# Side-chain replacements in a nanobody against an ABC transporter ATP-binding protein

The target is an ABC transporter ATP-binding protein from unclassified Oxalobacteraceae, possibly a single domain of it.

Target sequence: MLLLDEPLSALDAKVRERLRQELRNLQRKLGITTIMVTHDQDEAMEIADTVVVMSQGRIEQRGSAEQIYRNPASRFVADFVGRANWLPLQRDTDGRATLSGLPLDMSLPSEQTMLFCRPEDVRIETQWHAGATSMMAVVDAVEFHRGIRRATLSLCVDRTLSIFADVGPNDAGYDSLEAGRRVPLTLLPDKVRLFARPAQ

Starting nanobody, numbered sequentially along the chain: QVQLVESGGGLVQAGGSLRLSCAASGFISKDYAMAWYRQAPGKEREWVAAINRGYGYTKYADSVKGRFTISRDNAKNTVYLQMNSLKPEDTAVYYCYVDQEDEYWGQGTQVTVSA

All structures are predicted, and every effect comes from comparing modelled interfaces rather than from measurement.

## Round 1: binder positions 30, 57 and 103

The replacements are K to Q at position 30, Y to N at 57 and E to V at 103. For this variant, the predicted strength of binding shrinks sharply, and no reliable complex emerges.

In the starting design, binder K30 and Y57 only graze the target, whereas E103 in CDR3 lies against target M136 and forms a salt bridge with R182. Valine cannot pair with arginine in this way, making position 103 the likeliest cause, although the three effects cannot be separated.

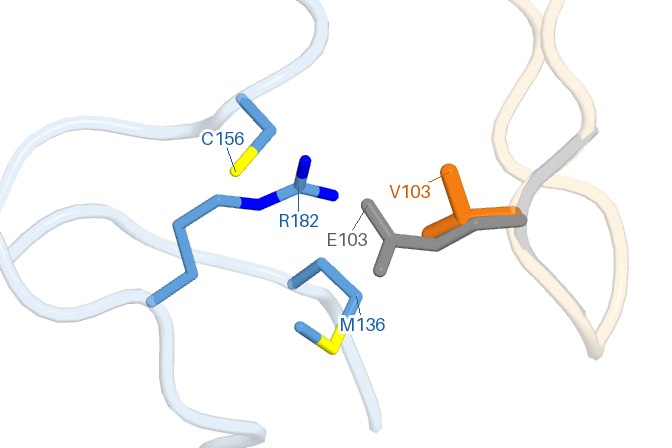
E to V at position 103, overlaid on the earlier pose near target M136, C156 and R182, with the old side chain gray, the new one orange and target residues blue. The close-ups each come from a single predicted structure, whose polar contacts are dashed; the text counts only contacts that most of the models share.

## Round 2: binder positions 32 and 35

Under Y to E at position 32 and A to F at 35, both in CDR1, modelled binding is much worse, with no dependable placement of the binder.

Binder Y32 rests on target L102 and P103, a nonpolar patch that offers glutamate no charge partner. Binder A35 already meets target V157 with just a methyl group, so a phenyl ring may not fit.

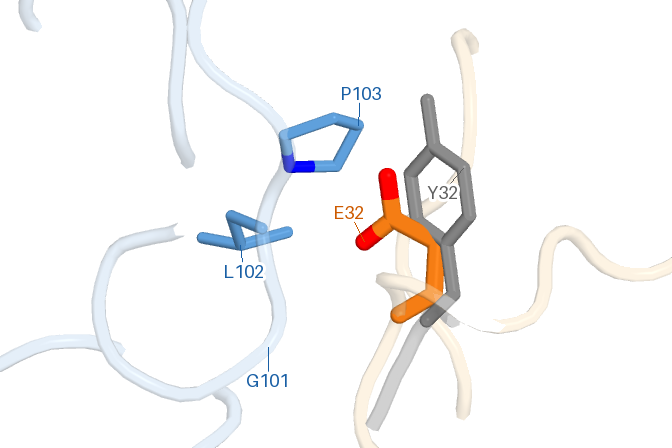
Y to E at position 32, overlaid on the earlier pose beside target G101, L102 and P103.

## Round 3: binder positions 32 and 102

Relative to the best design so far, Y to E at position 32 with D to V at 102 makes the predicted interaction far weaker. The binding mode is again uncertain.

Binder D102 only brushes target W128, so it has little contact to lose. Suspicion falls on the replacement shared with round 2, which would put a carboxylate against the target's L102 and P103.

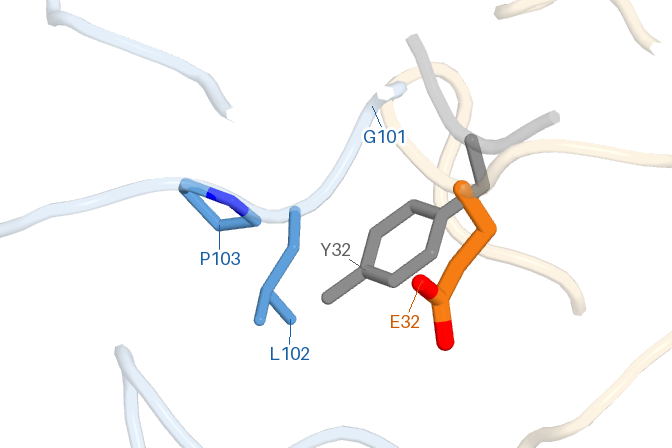
Y to E at position 32, with target G101, L102 and P103.

## Round 4: binder positions 30, 33 and 99

Following K to L at position 30, A to V at 33 and D to N at 99, predicted binding is greatly reduced, and the model settles on no clear arrangement.

Binder A33 touches target V157, and a branched side chain could crowd this spot. Binder D99 lies against target L102 and hydrogen-bonds to the backbone of M136. Asparagine is similar in size, but its neutral amide is a weaker acceptor than a carboxylate. Either change could matter more than losing the binder's peripheral K30.

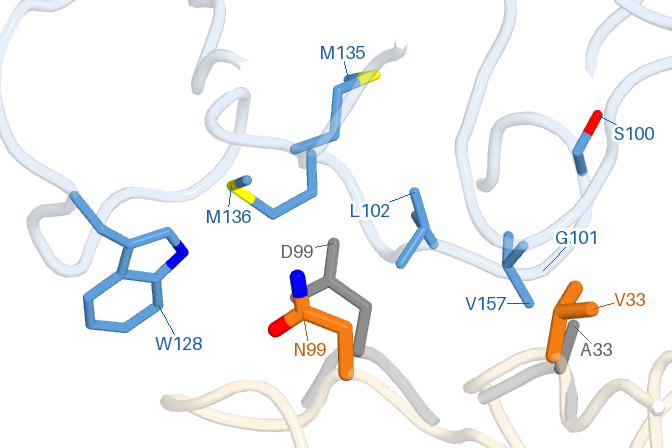
D to N at position 99 and A to V at 33, overlaid on the earlier pose near target G101, L102, M136 and V157.

## Round 5: binder positions 55 and 57

With Y to F at position 55 and Y to W at 57, both in CDR2, the computed affinity for the target falls.

The two tyrosines make only marginal contact. Their replacements engage more closely, F55 with target R91 and D92, and W57 with target S100. Binder A33 also gains a backbone hydrogen bond to target G101, and binder K59 a salt bridge to target D158. These gains do not explain the decline.

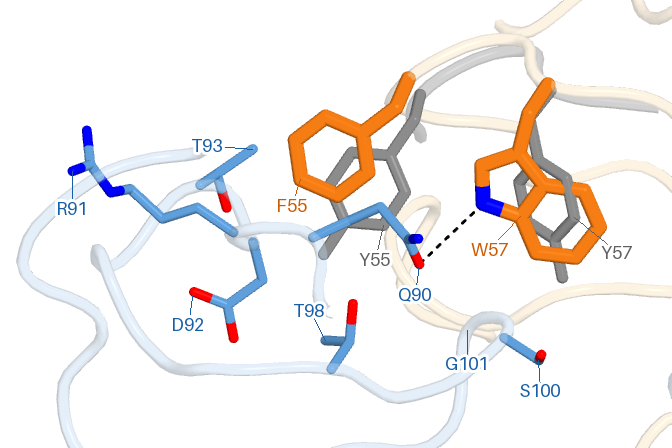
Y to F at position 55 and Y to W at 57, with target Q90, R91, D92 and S100.

## Round 6: binder positions 30 and 57

K to T at position 30 and Y to H at 57 give a worse binder in the prediction.

The binder adopts a different pose. Its T30 makes no lasting contact, whereas the lysine grazed target T93, and its H57 skims target T160 instead of S100 and D158. Such small local differences do not account for the shift.

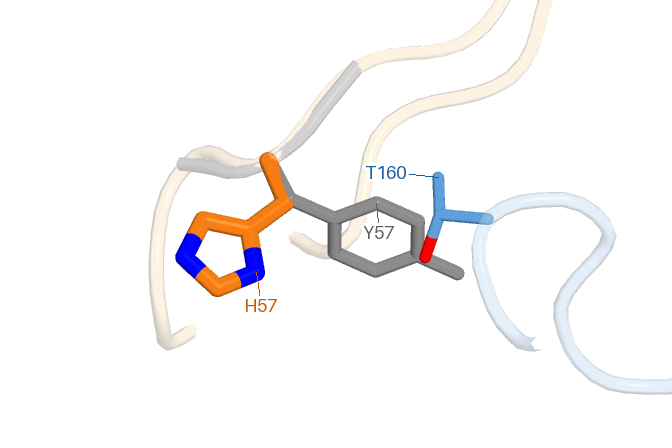
Y to H at position 57 near target T160, with the old binder overlaid on the new pose.

## Round 7: binder positions 35 and 52

For the variant with A to L at position 35 and N to Y at 52, the expected strength of binding shrinks greatly, and no convincing complex forms.

Both replacements add bulk, one where binder A35 meets target V157 and the other where binder N52 lightly touches target G101. Together with round 2, this suggests limited room at position 35, though tyrosine could also obstruct the approach.

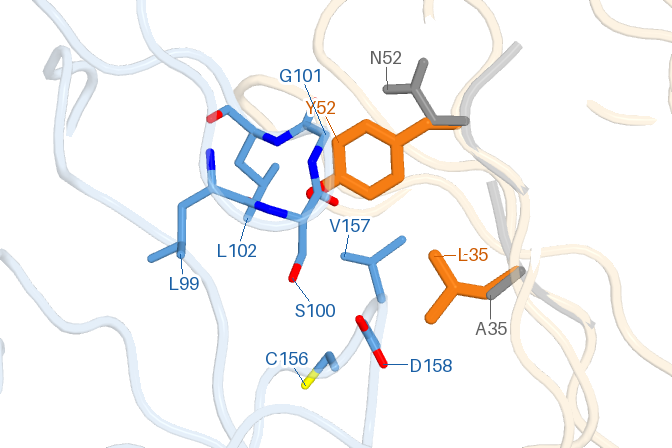
N to Y at position 52 and A to L at 35, overlaid on the earlier pose near target G101, C156 and V157.

## Round 8: binder positions 32, 55 and 102

Under Y to V at position 32, Y to T at 55 and D to G at 102, predicted binding is better. This becomes the best design so far, and all three replacements are carried forward.

Binder V32 gives up the tyrosine's packing on target L102 and P103 and merely grazes G101. Binder T55 loses faint contacts with target Q90 and T98, while binder G102 remains at the edge of target W128. The contacts do not explain the gain, but a ring at position 32 is evidently dispensable.

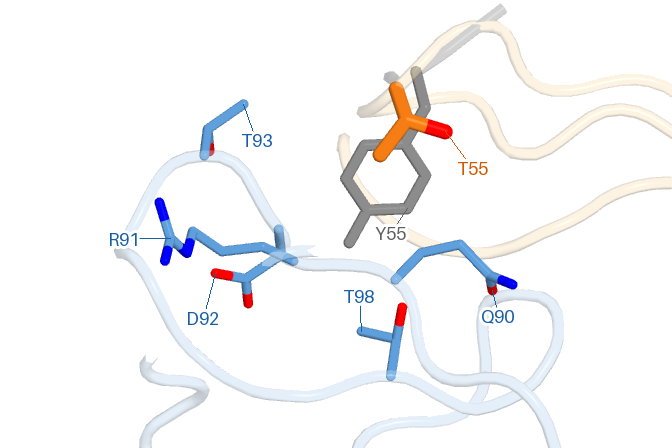
Y to T at position 55, with target Q90, R91, D92, T93 and T98.

## Round 9: binder positions 33, 54 and 102

Compared with the best design so far, A to T at position 33, G to R at 54 and G to S at 102 make the modelled interaction much weaker, leaving the pose unresolved.

Like valine in round 4, threonine branches close to the backbone and may crowd the spot where binder A33 meets target V157. Neither binder glycine makes substantial contact, but replacing them could restrict the shapes of CDR2 and CDR3.

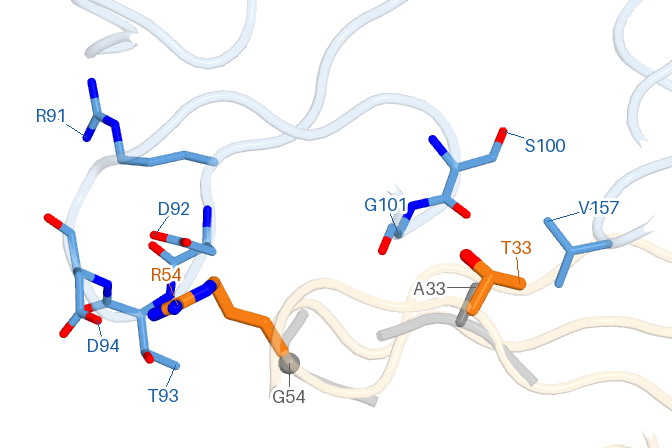
A to T at position 33 and G to R at 54, overlaid on the earlier pose near target D92, G101 and V157.

## Round 10: binder positions 97 and 99

Following Y to I at position 97 and D to I at 99, computed binding is severely reduced, with no trustworthy pose.

Binder Y97 covers target C156 and V157, while binder D99 contacts target L102 and M136 and hydrogen-bonds to the latter's backbone. Isoleucine offers neither a broad ring nor a polar side chain, so two neighbouring CDR3 anchors are probably weakened together.

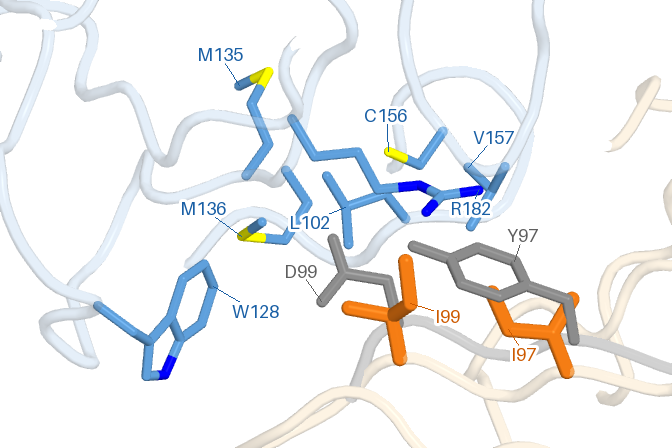
D to I at position 99 and Y to I at 97, with target L102, M136, C156 and V157.

## Round 11: binder positions 50 and 101

With A to F at position 50 and E to R at 101, the predicted affinity rises. Both replacements are kept in the new best design so far.

Binder A50 scarcely reaches target V157, whereas F50 lies across S100, V157 and D158, apparently filling unused space. Binder E101 rests on target W128; R101 instead meets target D105, whose charge it complements, and hydrogen-bonds to the backbone of G131. Either replacement could supply the gain.

Nearby, binder A33 trades its contact with target V157 for packing and a backbone hydrogen bond with G101, and binder Y37 loses its packing against target C156.

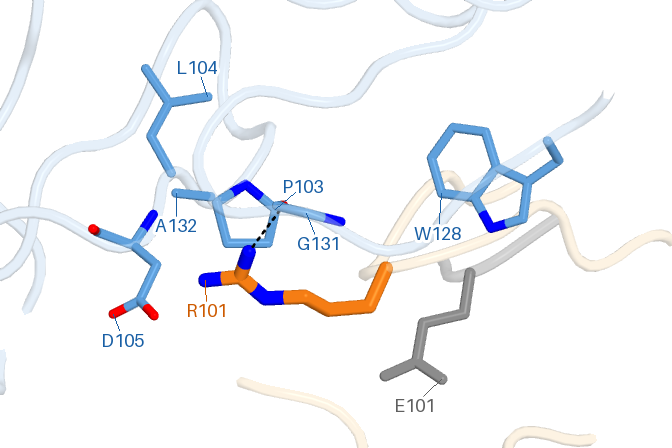
E to R at position 101, with target D105, W128 and G131.

## Round 12: binder positions 31, 35 and 102

D to G at position 31, A to L at 35 and G to A at 102 yield a far worse predicted binder, which cannot be placed with confidence.

Although binder D31 lies against the like-charged target D92, it hydrogen-bonds to both the side chain and backbone of T93. Glycine removes the repulsion, but also any bonds made by the carboxylate. Leucine at position 35 may again crowd target V157, so the loss cannot be assigned to position 31.

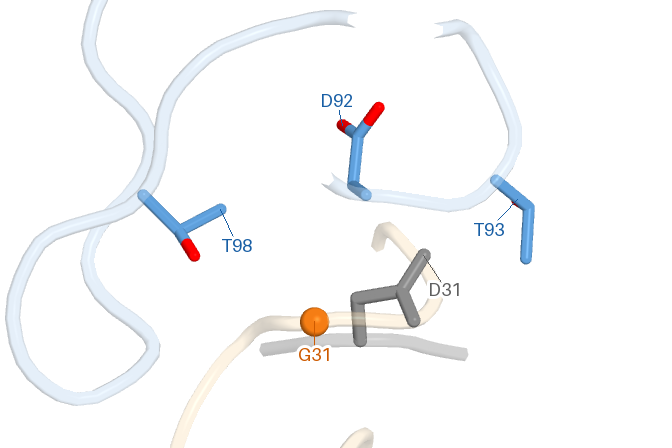
D to G at position 31, overlaid on the earlier pose near target D92, T93 and T98.

## Round 13: binder positions 100 and 102

For the variant with Q to I at position 100 and G to Y at 102, the modelled strength of binding shrinks.

Binder I100 packs against target P103, which the glutamine only brushed, while binder Y102 engages target W128 no more than glycine did. The contacts leave the decline unexplained; CDR3 may benefit from glycine's conformational freedom.

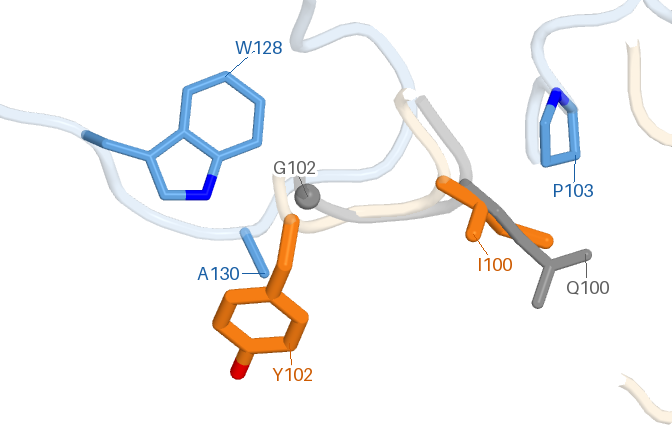
G to Y at position 102 and Q to I at 100, with target P103, W128 and A130.

## Round 14: binder positions 50 and 97

Under F to I at position 50 and Y to S at 97, predicted binding is far worse, and no well-defined complex results.

Both binder rings border target V157, with F50 also covering S100 and D158, and Y97 covering C156. Isoleucine is nonpolar but lacks a flat face, and serine is much shorter than tyrosine, so this target loop probably loses packing from both.

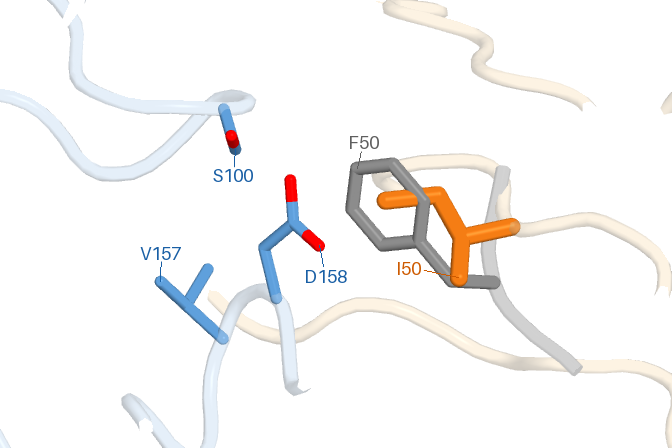
F to I at position 50, with target S100, V157 and D158.

## Round 15: binder positions 32 and 57

Relative to the best design so far, V to L at position 32 and Y to Q at 57 make the predicted interaction stronger. Both are carried forward.

Binder L32 adds a light touch on target L102 to valine's faint contacts with G101 and P103, and suits this nonpolar patch. Binder position 57 has no persistent contact before or after. The clearer gains lie elsewhere: binder K30 forms a salt bridge with target D94, binder T55 meets target Q90, and binder K59 meets target D158. The benefit may therefore come from a subtle reseating of the loops.

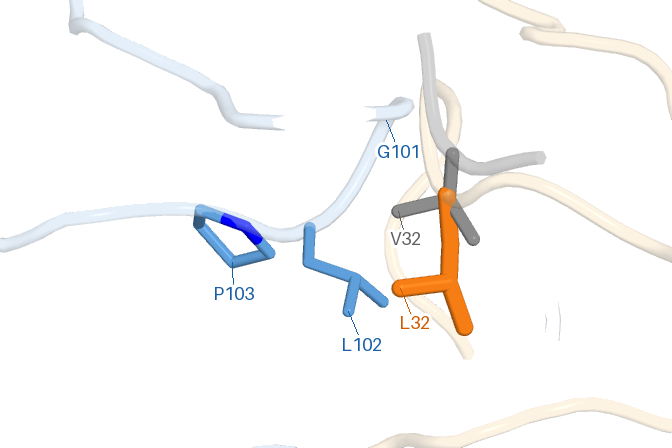
V to L at position 32, with target G101, L102 and P103.

## Round 16: binder positions 57 and 97

Following Q to N at position 57 and Y to S at 97, expected binding is sharply reduced, and the binder's placement becomes unreliable.

Binder Q57 has no regular contact to lose, so removing the Y97 ring from target C156 and V157 is the likelier cause, consistent with rounds 10 and 14. However, asparagine at position 57 also accompanied a large loss in round 1.

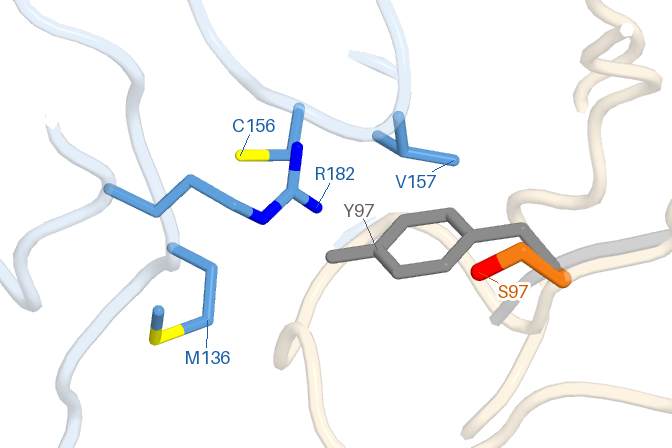
Y to S at position 97, overlaid on the earlier pose near target M136, C156, V157 and R182.

## Round 17: binder positions 50 and 103

With F to G at position 50 and E to Y at 103, the computed affinity falls steeply.

Binder G50 retains only a trace of contact with target V157, giving up the ring's packing across S100, V157 and D158. Binder Y103 still rests on target M136 but loses the salt bridge to R182. Both losses plausibly contribute.

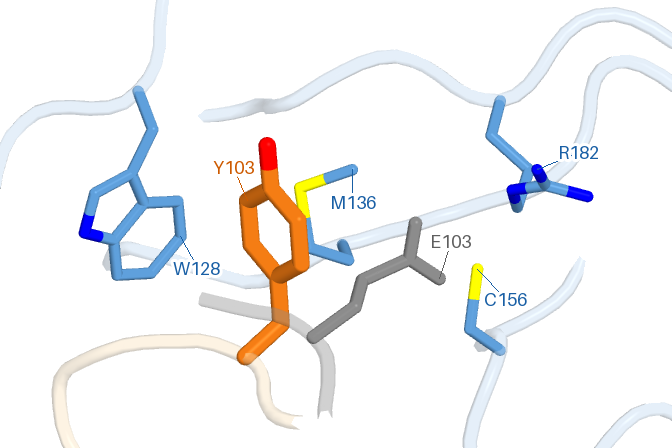
E to Y at position 103, with target W128, M136, C156 and R182.

## The resulting design

The overall best is the design from round 15, which has a confidently modelled interface and is predicted to bind far better than the starting nanobody. It carries Y to L at position 32, A to F at 50, Y to T at 55, Y to Q at 57, E to R at 101 and D to G at 102.

Final sequence: QVQLVESGGGLVQAGGSLRLSCAASGFISKDLAMAWYRQAPGKEREWVAFINRGTGQTKYADSVKGRFTISRDNAKNTVYLQMNSLKPEDTAVYYCYVDQRGEYWGQGTQVTVSA

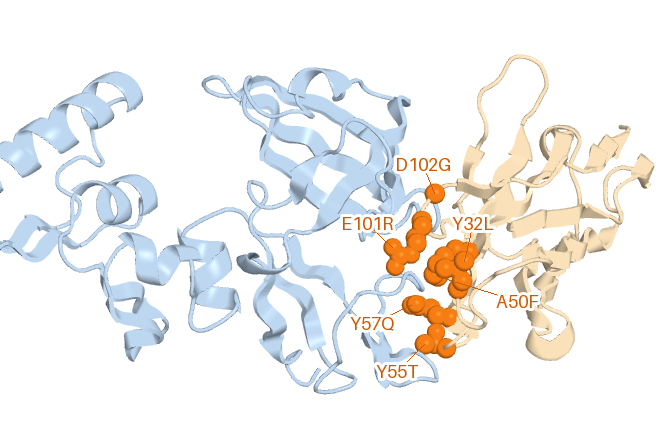
The final complex, with the target pale blue, the binder pale orange and side chains that differ from the start as orange spheres.

## What the target favors

Because replacements were always combined, the preferences at individual positions are inferences.

The predictions favor aromatic packing around the target loop from C156 to T160, supplied by binder W47, F50 and Y97, with binder Y37 and W47 hydrogen-bonding to its backbone. Alanine suits binder positions 33 and 35, against target G101 and V157 respectively. Position 32 accepts a medium-sized aliphatic residue beside target L102 and P103.

Around this core, the models favor specific polar partners. Binder D99 bonds to the backbone of target M136, and binder D31 to target T93. Salt bridges join binder E103 to target R182, binder K59 to target D158, and binder K30 to target D94. Binder R101 ends up against target W128, with a backbone hydrogen bond, and glycine is preferred next to it at position 102.

The predictions disfavor added bulk at binder positions 33 and 35, glutamate at 32, loss of the rings at 50 and 97, and neutral residues at 99 and 103. Extra hydrophobic contact at the periphery, as tried at positions 55, 57 and 100, brings no predicted benefit in the combinations examined.